# Mutating an antibody Fv against an actinomycete carrier domain-containing protein

Target, a carrier domain-containing protein from Actinomycetes: MMSAQSPEAIIQAHWCDVLGVEEALPEDGFFELGGHSLLAIELLERIESELGIEIPADVLFVEGTLSAVLNAAGKAMAQ

Starting Fv: VH: EVQLVESGGGLVQPGKSLKLSCEASGFDFSSYGMHWVRQAPGRGLESVAYISGSGSNIKYADAVKGRFTVSRDNAKNLLFLQMNILKSEDTAMYYCARFQIDNNYWGQGTMVTVSS VL: DIQMTQSPSSLPASLGDRVTINCQASQDIGNAVNWYQQKPGKAPKLLIYYASFLQDGVPSRFSGSGSGRDSSFTISSLESEDIGSYYCQQGRSSLFTFGPGTKLEIK

Computed backbone of the complex, before any changes:
């Protein structure tokens, strides 16, 4: 059975790669896991280029959770 | 439905300027990055410029840096490409495009011919 | 800019043939490679995205694979409507780059 690569899975993979962690849980905080401004910008850039959507910076810099990023991405993909 | 319509192409002499426009409809324009892509007659596709939805992230192909400027007017749903110091190698069909991972939207293109 | 190379540049083939087009990036682009078909006088059409996923409405005879710097695109059994030019494109950077193209011709 073929399955499509979901936008969520792509975001989770980049989250893990940028932070150097093995798993991505919805409640995880980007900065609590050792993220910083340069890594946050890198994650948002990868999402922008690979998915063709933009996540507002305050989703990551103010809310900071994976679930917040995934929710914002879902809204952008739905347009 | 998503629609992109380019305009402003034409015949122009080397060294002169031309400004292209792209009118977007059917989506929340300010929420998406936009691309200019060109194709010389009988040749392949070449990205020219990228501008993010807010306009805060802008990128240019090396061949056009310093000569071309991409901009947008989000209130009017317009994308622009200002082309200065045009060269014969800039002769191409110019497309505006919106890329999303599983959906691409292209205009029909506007032809720019740079010739004496 | 990430350079994309593509081979072959011209591909004469017979109906029913299996055809393969290869693409290489100048640096690691992960799975961020797309494949387009272009008919003369038309805008390009997305066939394969993110290395291996078919765009909606694209026949299953089209497939893609690859990761890192190397990727490939295959038509399992060539049909007459498959004539055209094929391009790979990297999506790792916001400024996309395309391969130089492969012109697929029926012998």
């Amino acid at each position: 059975m073929m399955s499509a690569q979901s936008p969520e899975a792509i975001i989770q993979a980049h989250w893990c790669d940028v932070l150097g962690v093995e798993e991505a849980l919805p409640e995880d905080g980007f900065f609590e896991l050792g993220g910083h401004s340069l890594l946050a910008i890198e994650l948002l850039e990868r999402i922008e280029s690979e998915l063709g959507i933009e996540i507002p910076a305050d989703v990551l810099f103010v809310e900071g959770t994976l679930s917040a990023v995934l929710n914002a991405a879902g809204k952008a993909m739905a347009q | 439905e998503v629609q992109l319509v380019e305009s402003g192409g034409g015949l122009v002499q080397p060294g002169k300027s031309l400004k292209l426009s792209c009118e977007a409809s059917g989506f929340d324009f300010s929420s998406y990055g936009m691309h200019w892509v060109r194709q010389a007659p009988g040749r392949g596709l070449e990205s020219v410029a990228y501008i993010s939805g807010s306009g805060s992230n802008i990128k240019y192909a090396d061949a056009v840096k310093g000569r071309f400027t991409v901009s947008r007017d989000n209130a009017k749903n317009l994308l622009f490409l200002q082309m200065n110091i045009l060269k014969s190698e800039d002769t191409a069909m110019y497309y505006c495009a919106r890329f999303q991972i599983d959906n691409n939207y292209w205009g029909q293109g506007t032809m720019v011919t740079v010739s004496s | 800019d990430i350079q994309m190379t593509q081979s072959p540049s011209s591909l004469p083939a017979s109906l029913g043939d299996r055809v393969t087009i290869n693409c290489q990036a100048s640096q690691d682009i992960g799975n961020a490679v797309n494949w387009y078909q272009q008919k003369p006088g038309k805008a390009p059409k997305l066939l394969i995205y993110y290395a291996s996923f078919l765009q909606d409405g694209v026949p299953s005879r089209f497939s893609g694979s690859g990761s890192g710097r190397d990727s490939s695109f295959t038509i399992s059994s060539l049909e007459s409507e498959d004539i055209g030019s094929y391009y790979c494109q990297q999506g790792r950077s916001s400024l996309f780059t395309f391969g130089p193209g492969t012109k697929l011709e029926i012998k």

The site centred on target Glu45 to Glu54, a helix end and the following loop, flanked by Gln5, Ile10 and Ala76 to Gln79. Antibody residues are labelled heavy or light and numbered sequentially along each chain; unlabelled residues belong to the target. All structures and binding outcomes came from computation, not experiment.

## Candidate 1

The mutations were light tyrosine 49 to valine, phenylalanine 53 to isoleucine and serine 93 to threonine. Light Tyr49 had no steady contact, light Phe53 lay against Ala4 and Gln5, and light Ser93 grazed Ser49. Predicted binding was far worse. The pose shifted, light Ile53 kept only Gln5, and heavy Asn57 lost its hydrogen bond to Glu48. The starting design remained the current lead.

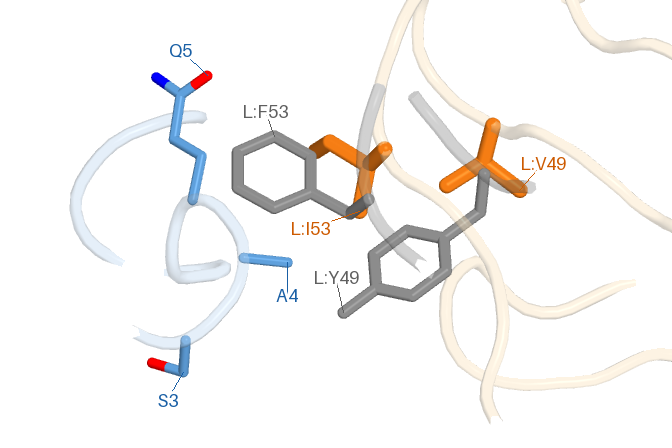
Light Phe53 to isoleucine and Tyr49 to valine near Ala4 and Gln5, with old side chains gray, new ones orange and target residues blue. Each close-up shows one of several predicted models, with close polar atoms joined by dashes; the discussion ignores those that don't recur across predictions.

## Candidate 2

Mutating light phenylalanine 96 to histidine replaced a ring that only brushed Ser49. The candidate was a better predicted binder and became the current lead. The histidine hydrogen-bonded to the Ser49 backbone, and light Ser94 gained bonds to Ser49 too. A polar ring probably suited the exposed backbone at this helix end.

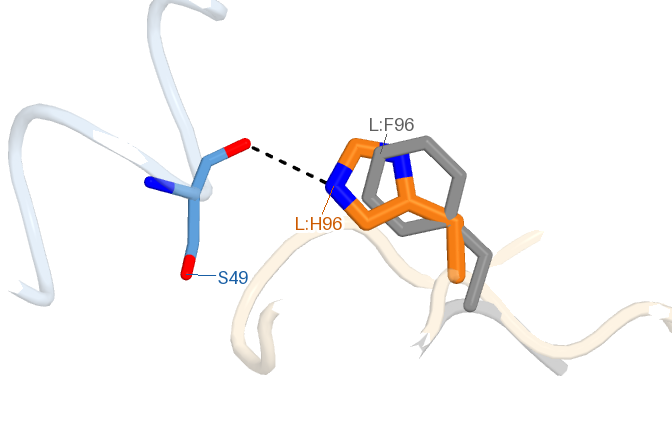
Light Phe96 to histidine beside Ser49.

## Candidate 3

Heavy tyrosine 32 to valine accompanied light phenylalanine 53 to isoleucine and glycine 91 to threonine. The tyrosine had contacted Ala76 and Gln79, the phenylalanine Ser3 to Gln5, and the glycine, faintly, Ser49 and Glu50. The modelled interface deteriorated. Light Thr91 bonded to Ser49, but heavy Val32 merely grazed Gly52, and lost bonds near the target's C-terminus may have outweighed the gains.

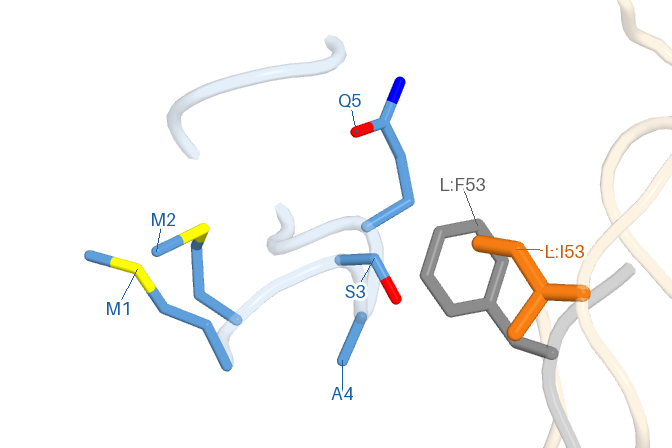
Light Phe53 to isoleucine beside Met1 to Gln5.

## Candidate 4

Light arginine 92 to phenylalanine replaced a residue salt-bridged to Glu50 but close to the like-charged Arg46. The candidate was far less likely to bind, by the model. No reliable pose emerged, suggesting that this lead depended on the salt bridge.

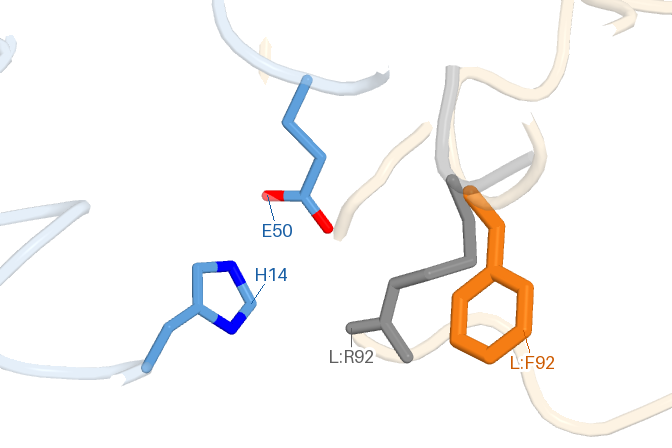
Light Arg92 to phenylalanine, overlaid on the lead's pose, with His14 and Glu50.

## Candidate 5

Heavy tyrosine 50 to isoleucine and phenylalanine 99 to lysine joined light phenylalanine 53 to leucine. The originals had, respectively, hydrogen-bonded to Glu48, skimmed Gly52 and covered Ser3 to Gln5. The set was predicted to be severely damaging. The antibody could not be placed confidently, leaving the cause unresolved.

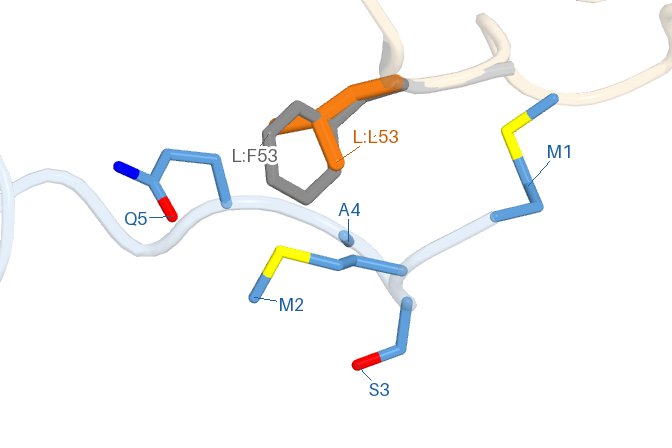
Light Phe53 to leucine, overlaid on the lead's pose, with Met1 to Gln5.

## Candidate 6

This candidate combined heavy aspartate 102 to tyrosine with light alanine 32 to histidine and phenylalanine 53 to isoleucine. The aspartate had grazed Met77, the alanine met Glu50, and the phenylalanine covered Ser3 to Gln5. It was a far poorer predicted binder, without a dependable pose. The two enlarged side chains may have crowded the interface.

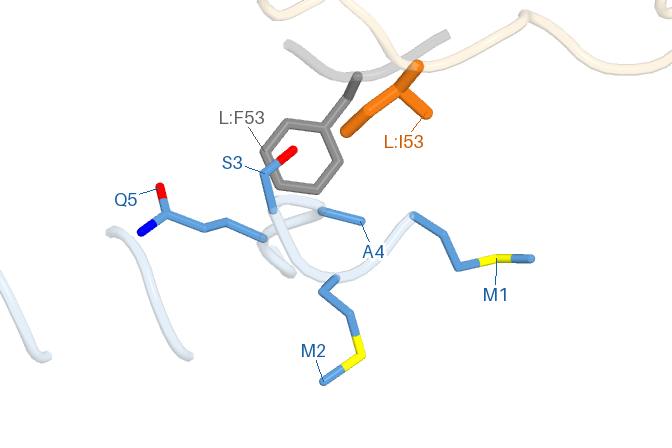
Light Phe53 to isoleucine near Met1 to Gln5.

## Candidate 7

Heavy isoleucine 101 to valine shortened a residue that packed against Leu51 and shared a backbone hydrogen bond with it. The candidate was predicted to bind worse. Valine kept both interactions, so the contacts did not explain the decline.

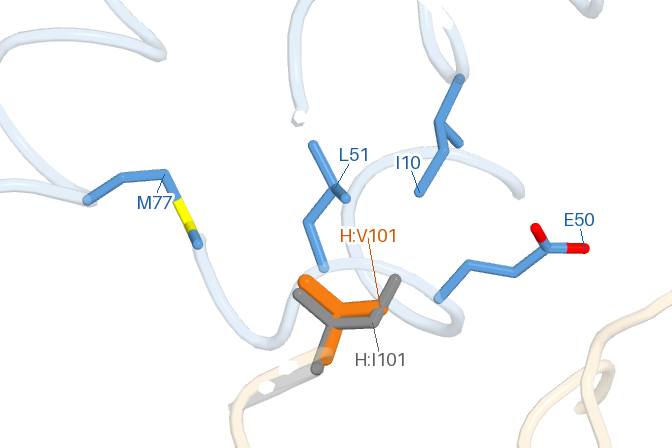
Heavy Ile101 to valine among Ile10, Leu51 and Met77.

## Candidate 8

The heavy chain took tyrosine 32 to phenylalanine, glutamine 100 to alanine and isoleucine 101 to leucine. These had hydrogen-bonded to the backbones of Ala76, Met77 and Leu51, respectively. The modelled interface improved, making this the current lead.

Heavy Phe32 packed against Ile53 and Gln79, heavy Leu101 reached Pro7, Ile10 and Leu51, and heavy Ala100 made only glancing contacts. Heavy Gly33 gained a backbone bond to Gly52. Broader hydrophobic packing plausibly repaid the lost bonds, though no mutation could be credited alone.

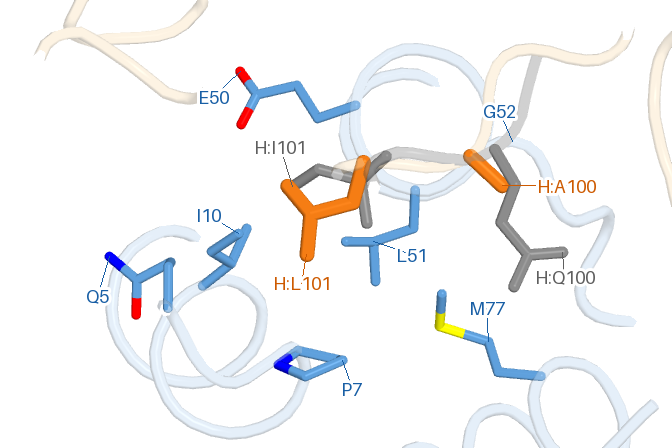
Heavy Ile101 to leucine and Gln100 to alanine among Pro7, Ile10, Leu51 and Met77.

## Candidate 9

Heavy aspartate 28 to glutamate came with light tyrosine 50 to asparagine and glycine 91 to phenylalanine. The aspartate had touched Gln79, the tyrosine Gln5, Ile10 and Glu50, and the glycine, faintly, Ser49 and Glu50. Predicted binding fell sharply. Light Asn50 bonded to Gln5 and Glu50 but missed Ile10. Light Phe91 pressed against Glu50, perhaps explaining why light Arg92 lost its salt bridge.

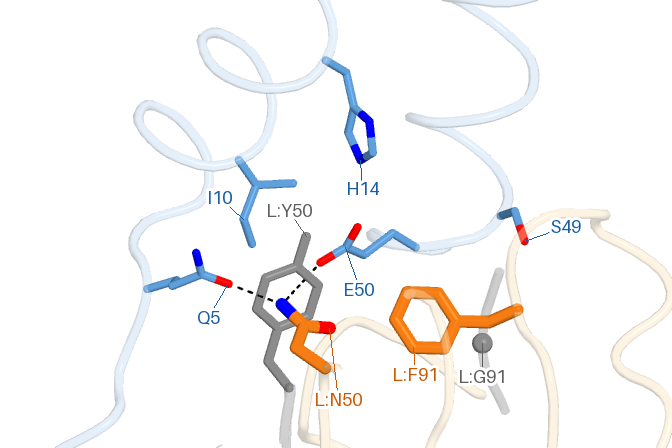
Light Tyr50 to asparagine and Gly91 to phenylalanine near Gln5, Ile10 and Glu50.

## Candidate 10

Heavy phenylalanine 32 to serine and serine 56 to lysine were combined with light tyrosine 49 to leucine. The phenylalanine had contacted Ile53 and Gln79, while the serine bonded to Glu54 and the tyrosine to Gln5. By the model, binding became much less likely. No trustworthy pose formed, possibly because both flanks lost aromatic packing.

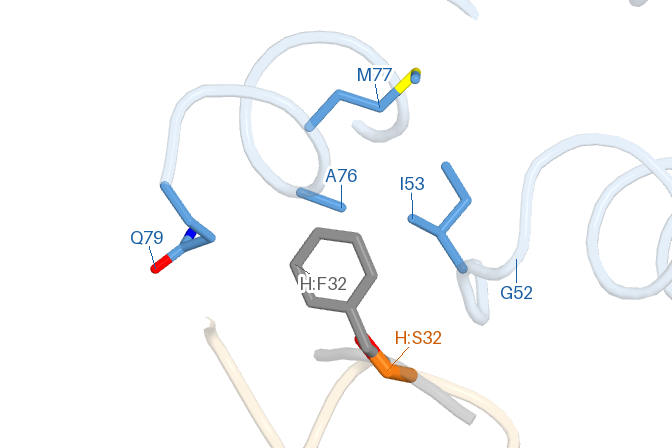
Heavy Phe32 to serine near Ile53, Ala76 and Gln79.

## Candidate 11

The light chain took phenylalanine 53 to tyrosine, glycine 91 to serine and arginine 92 to lysine. The phenylalanine had touched Ala4 and Gln5, the glycine grazed Ser49 and Glu50, and the arginine bonded to both of those. This was a poorer predicted binder. Light Ser91 hydrogen-bonded to Ser49 and Glu50, but light Lys92 formed no salt bridge and heavy Leu101 lost Pro7, which may have outweighed that gain.

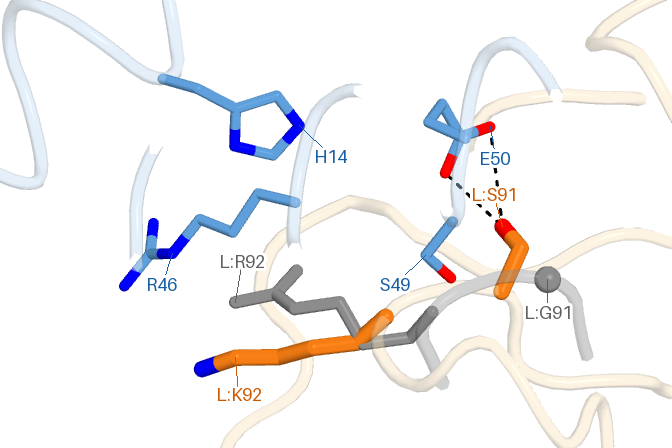
Light Arg92 to lysine and Gly91 to serine near Arg46, Ser49 and Glu50.

## Candidate 12

Heavy phenylalanine 32 to tyrosine, heavy leucine 101 to isoleucine and light histidine 96 to phenylalanine restored starting residues at positions contacting Ile53, Ile10 and Ser49, respectively. The modelled interface deteriorated greatly, with no credible pose. Only heavy Ala100 now differed from the start, suggesting that it needed the accompanying changes.

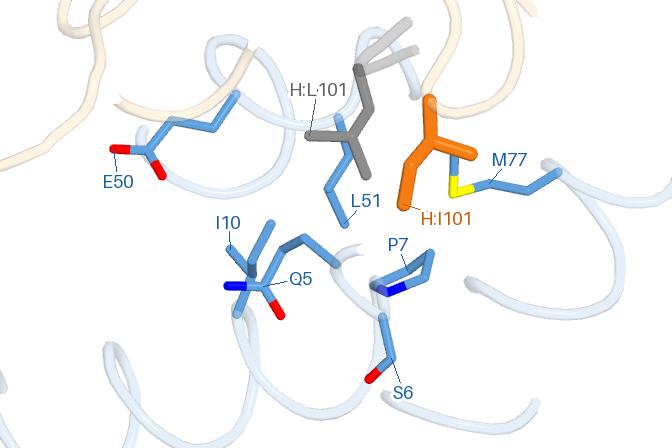
Heavy Leu101 to isoleucine, overlaid on the lead's pose, with Pro7, Ile10 and Leu51.

## Candidate 13

Heavy serine 31 to threonine joined light alanine 32 to serine and glycine 91 to serine. Heavy Ser31 had shared a backbone bond with Glu54, the alanine lay against Glu50, and the glycine brushed Ser49 and Glu50. Predicted to bind better, this became the current lead.

Heavy Thr31 packed against Ala76 and hydrogen-bonded to Gln79. Both new serines bonded to Glu50, while light Tyr50 lost its bond there and light Arg92 lay against Arg46 without its salt bridge. Small hydroxyl donors seemed to suit the carboxylate, although their contribution was not isolated.

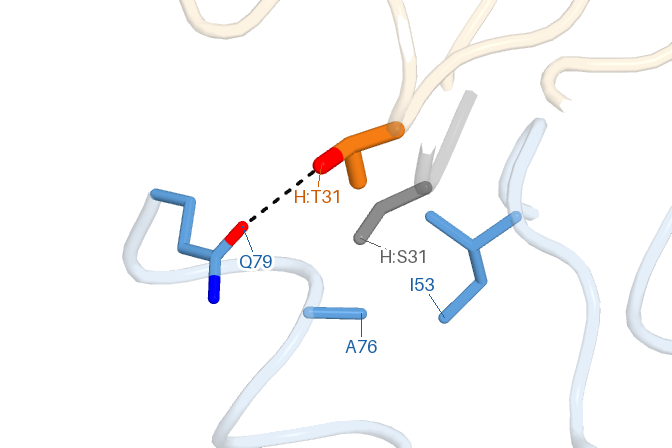
Heavy Ser31 to threonine near Ile53, Ala76 and Gln79.

## Candidate 14

Heavy aspartate 28 to threonine accompanied light valine 33 to leucine and serine 94 to threonine. The aspartate had touched Gln79, the serine Ser49, and the valine nothing consistently. The set was predicted to be tolerated, without benefit, and was not kept. Contacts persisted, with light Thr94 adding Glu48.

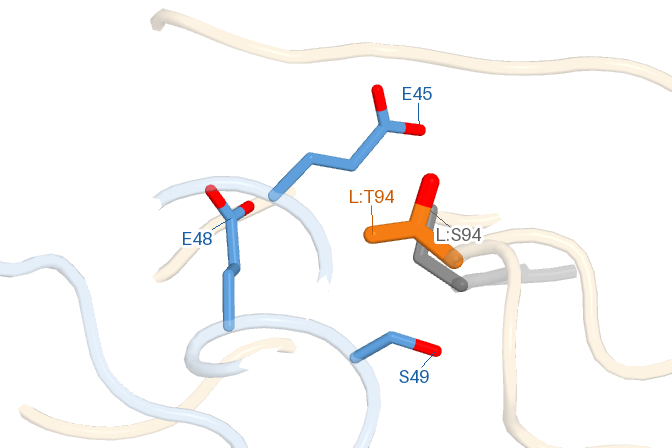
Light Ser94 to threonine near Glu45, Glu48 and Ser49.

## Candidate 15

Light phenylalanine 53 to tyrosine added a hydroxyl to a ring resting on Gln5. Predicted binding was about the same, and the current lead stood. The tyrosine bonded to Gln5 and reached Met2, but contacts with a probably flexible terminus may be worth little.

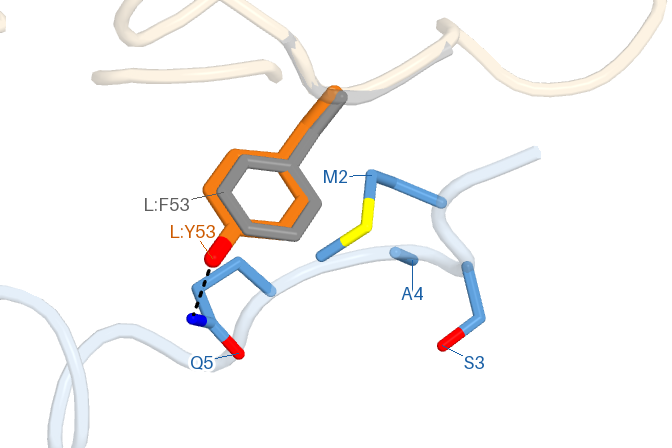
Light Phe53 to tyrosine beside Met2 to Gln5.

## Candidate 16

The mutations were heavy phenylalanine 32 to valine, light tyrosine 50 to leucine and light arginine 92 to leucine. The phenylalanine had contacted Ile53, the tyrosine Ile10 and Glu50, and the arginine Arg46 and Ser49. Together they were predicted to be damaging. Heavy Val32 lost Ile53, light Leu50 lost Glu50 and light Leu92 lost Ser49; new bonds to Glu45 apparently did not compensate.

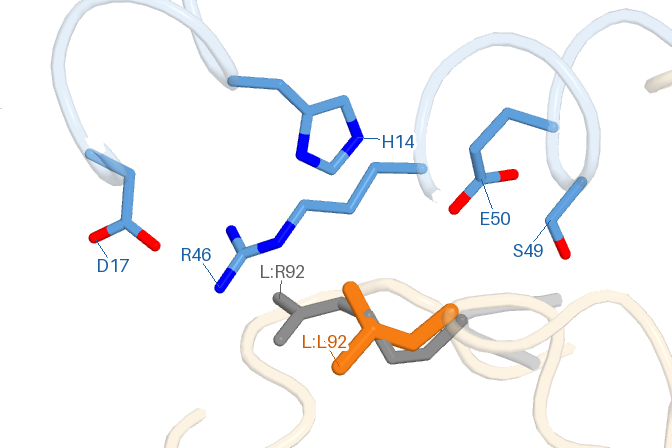
Light Arg92 to leucine near Arg46, Ser49 and Glu50.

## Candidate 17

The light chain received tyrosine 49 to glycine, phenylalanine 53 to tyrosine and serine 94 to glycine. Both rings had contacted Gln5, and the serine Ser49. The candidate was less likely to bind, by the model. Both glycines gave up hydrogen bonds and packing, the likelier cause since light Tyr53 alone had been neutral.

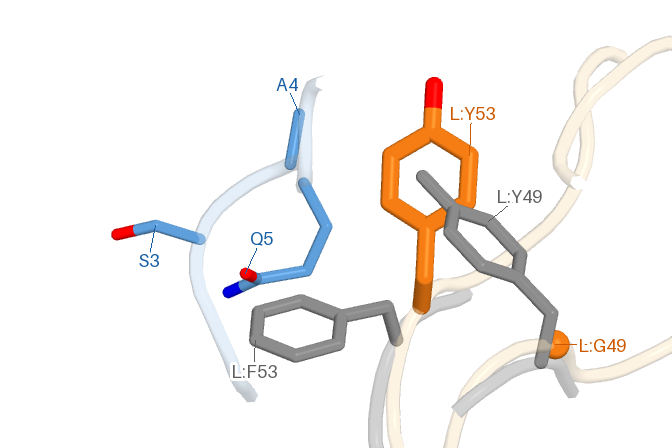
Light Phe53 to tyrosine and Tyr49 to glycine beside Ser3 to Gln5.

## Candidate 18

Light phenylalanine 53 to tyrosine, arginine 92 to phenylalanine and serine 94 to threonine altered residues touching Gln5, Arg46 and Ser49. Predicted binding hardly changed, and the current lead stayed. Light Tyr53 covered Met2 to Gln5, light Phe92 rested on Arg46, and light Thr94 added Glu48. Unlike in candidate 4, the arginine was replaceable, perhaps because serines now held Glu50.

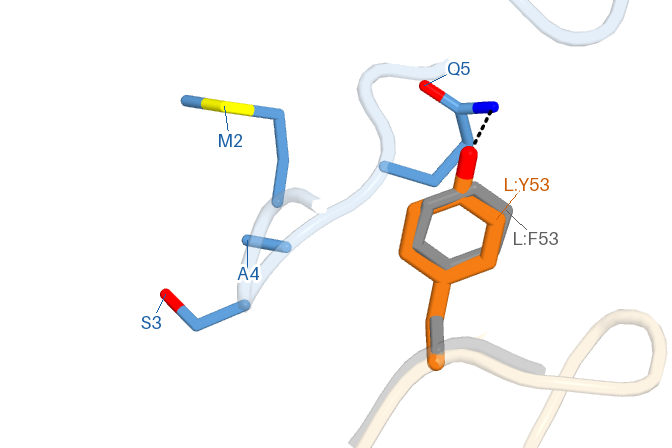
Light Phe53 to tyrosine near Met2 to Gln5.

## The final design and what the predictions favor

Candidate 13 was the best overall and a far better predicted binder than the start. It carried heavy Thr31, Phe32, Ala100 and Leu101, and light Ser32, Ser91 and His96.

Final Fv: VH: EVQLVESGGGLVQPGKSLKLSCEASGFDFSTFGMHWVRQAPGRGLESVAYISGSGSNIKYADAVKGRFTVSRDNAKNLLFLQMNILKSEDTAMYYCARFALDNNYWGQGTMVTVSS VL: DIQMTQSPSSLPASLGDRVTINCQASQDIGNSVNWYQQKPGKAPKLLIYYASFLQDGVPSRFSGSGSGRDSSFTISSLESEDIGSYYCQQSRSSLHTFGPGTKLEIK

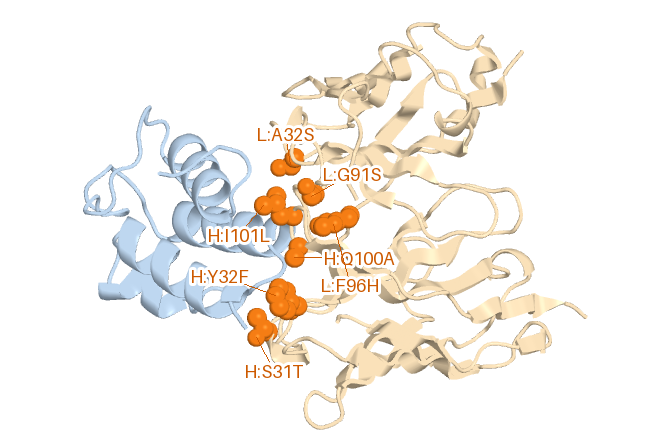
The final complex, with the target pale blue, the binder pale orange and side chains differing from the start as orange spheres.

The predictions favor hydrogen-bonding side chains around target Ser49 and Glu50: histidine at light 96, the only gain shown in isolation, and serines at light 32 and 91. Alongside, they favor hydrophobic packing, with heavy Leu101 against Ile10 and Leu51, and heavy Phe32 against Ile53. Light Tyr49 and Tyr50 cover target Gln5 and Ile10, heavy Tyr50 and Asn57 hold target Glu48, and heavy serines 52, 54 and 56 surround target Glu54.

They disfavor valine at heavy 101 and removing light Arg92 while it still bridges to Glu50. Judging only from combined mutations, they also disfavor non-aromatic replacements for the interface rings and bulky side chains at light 32 or 91.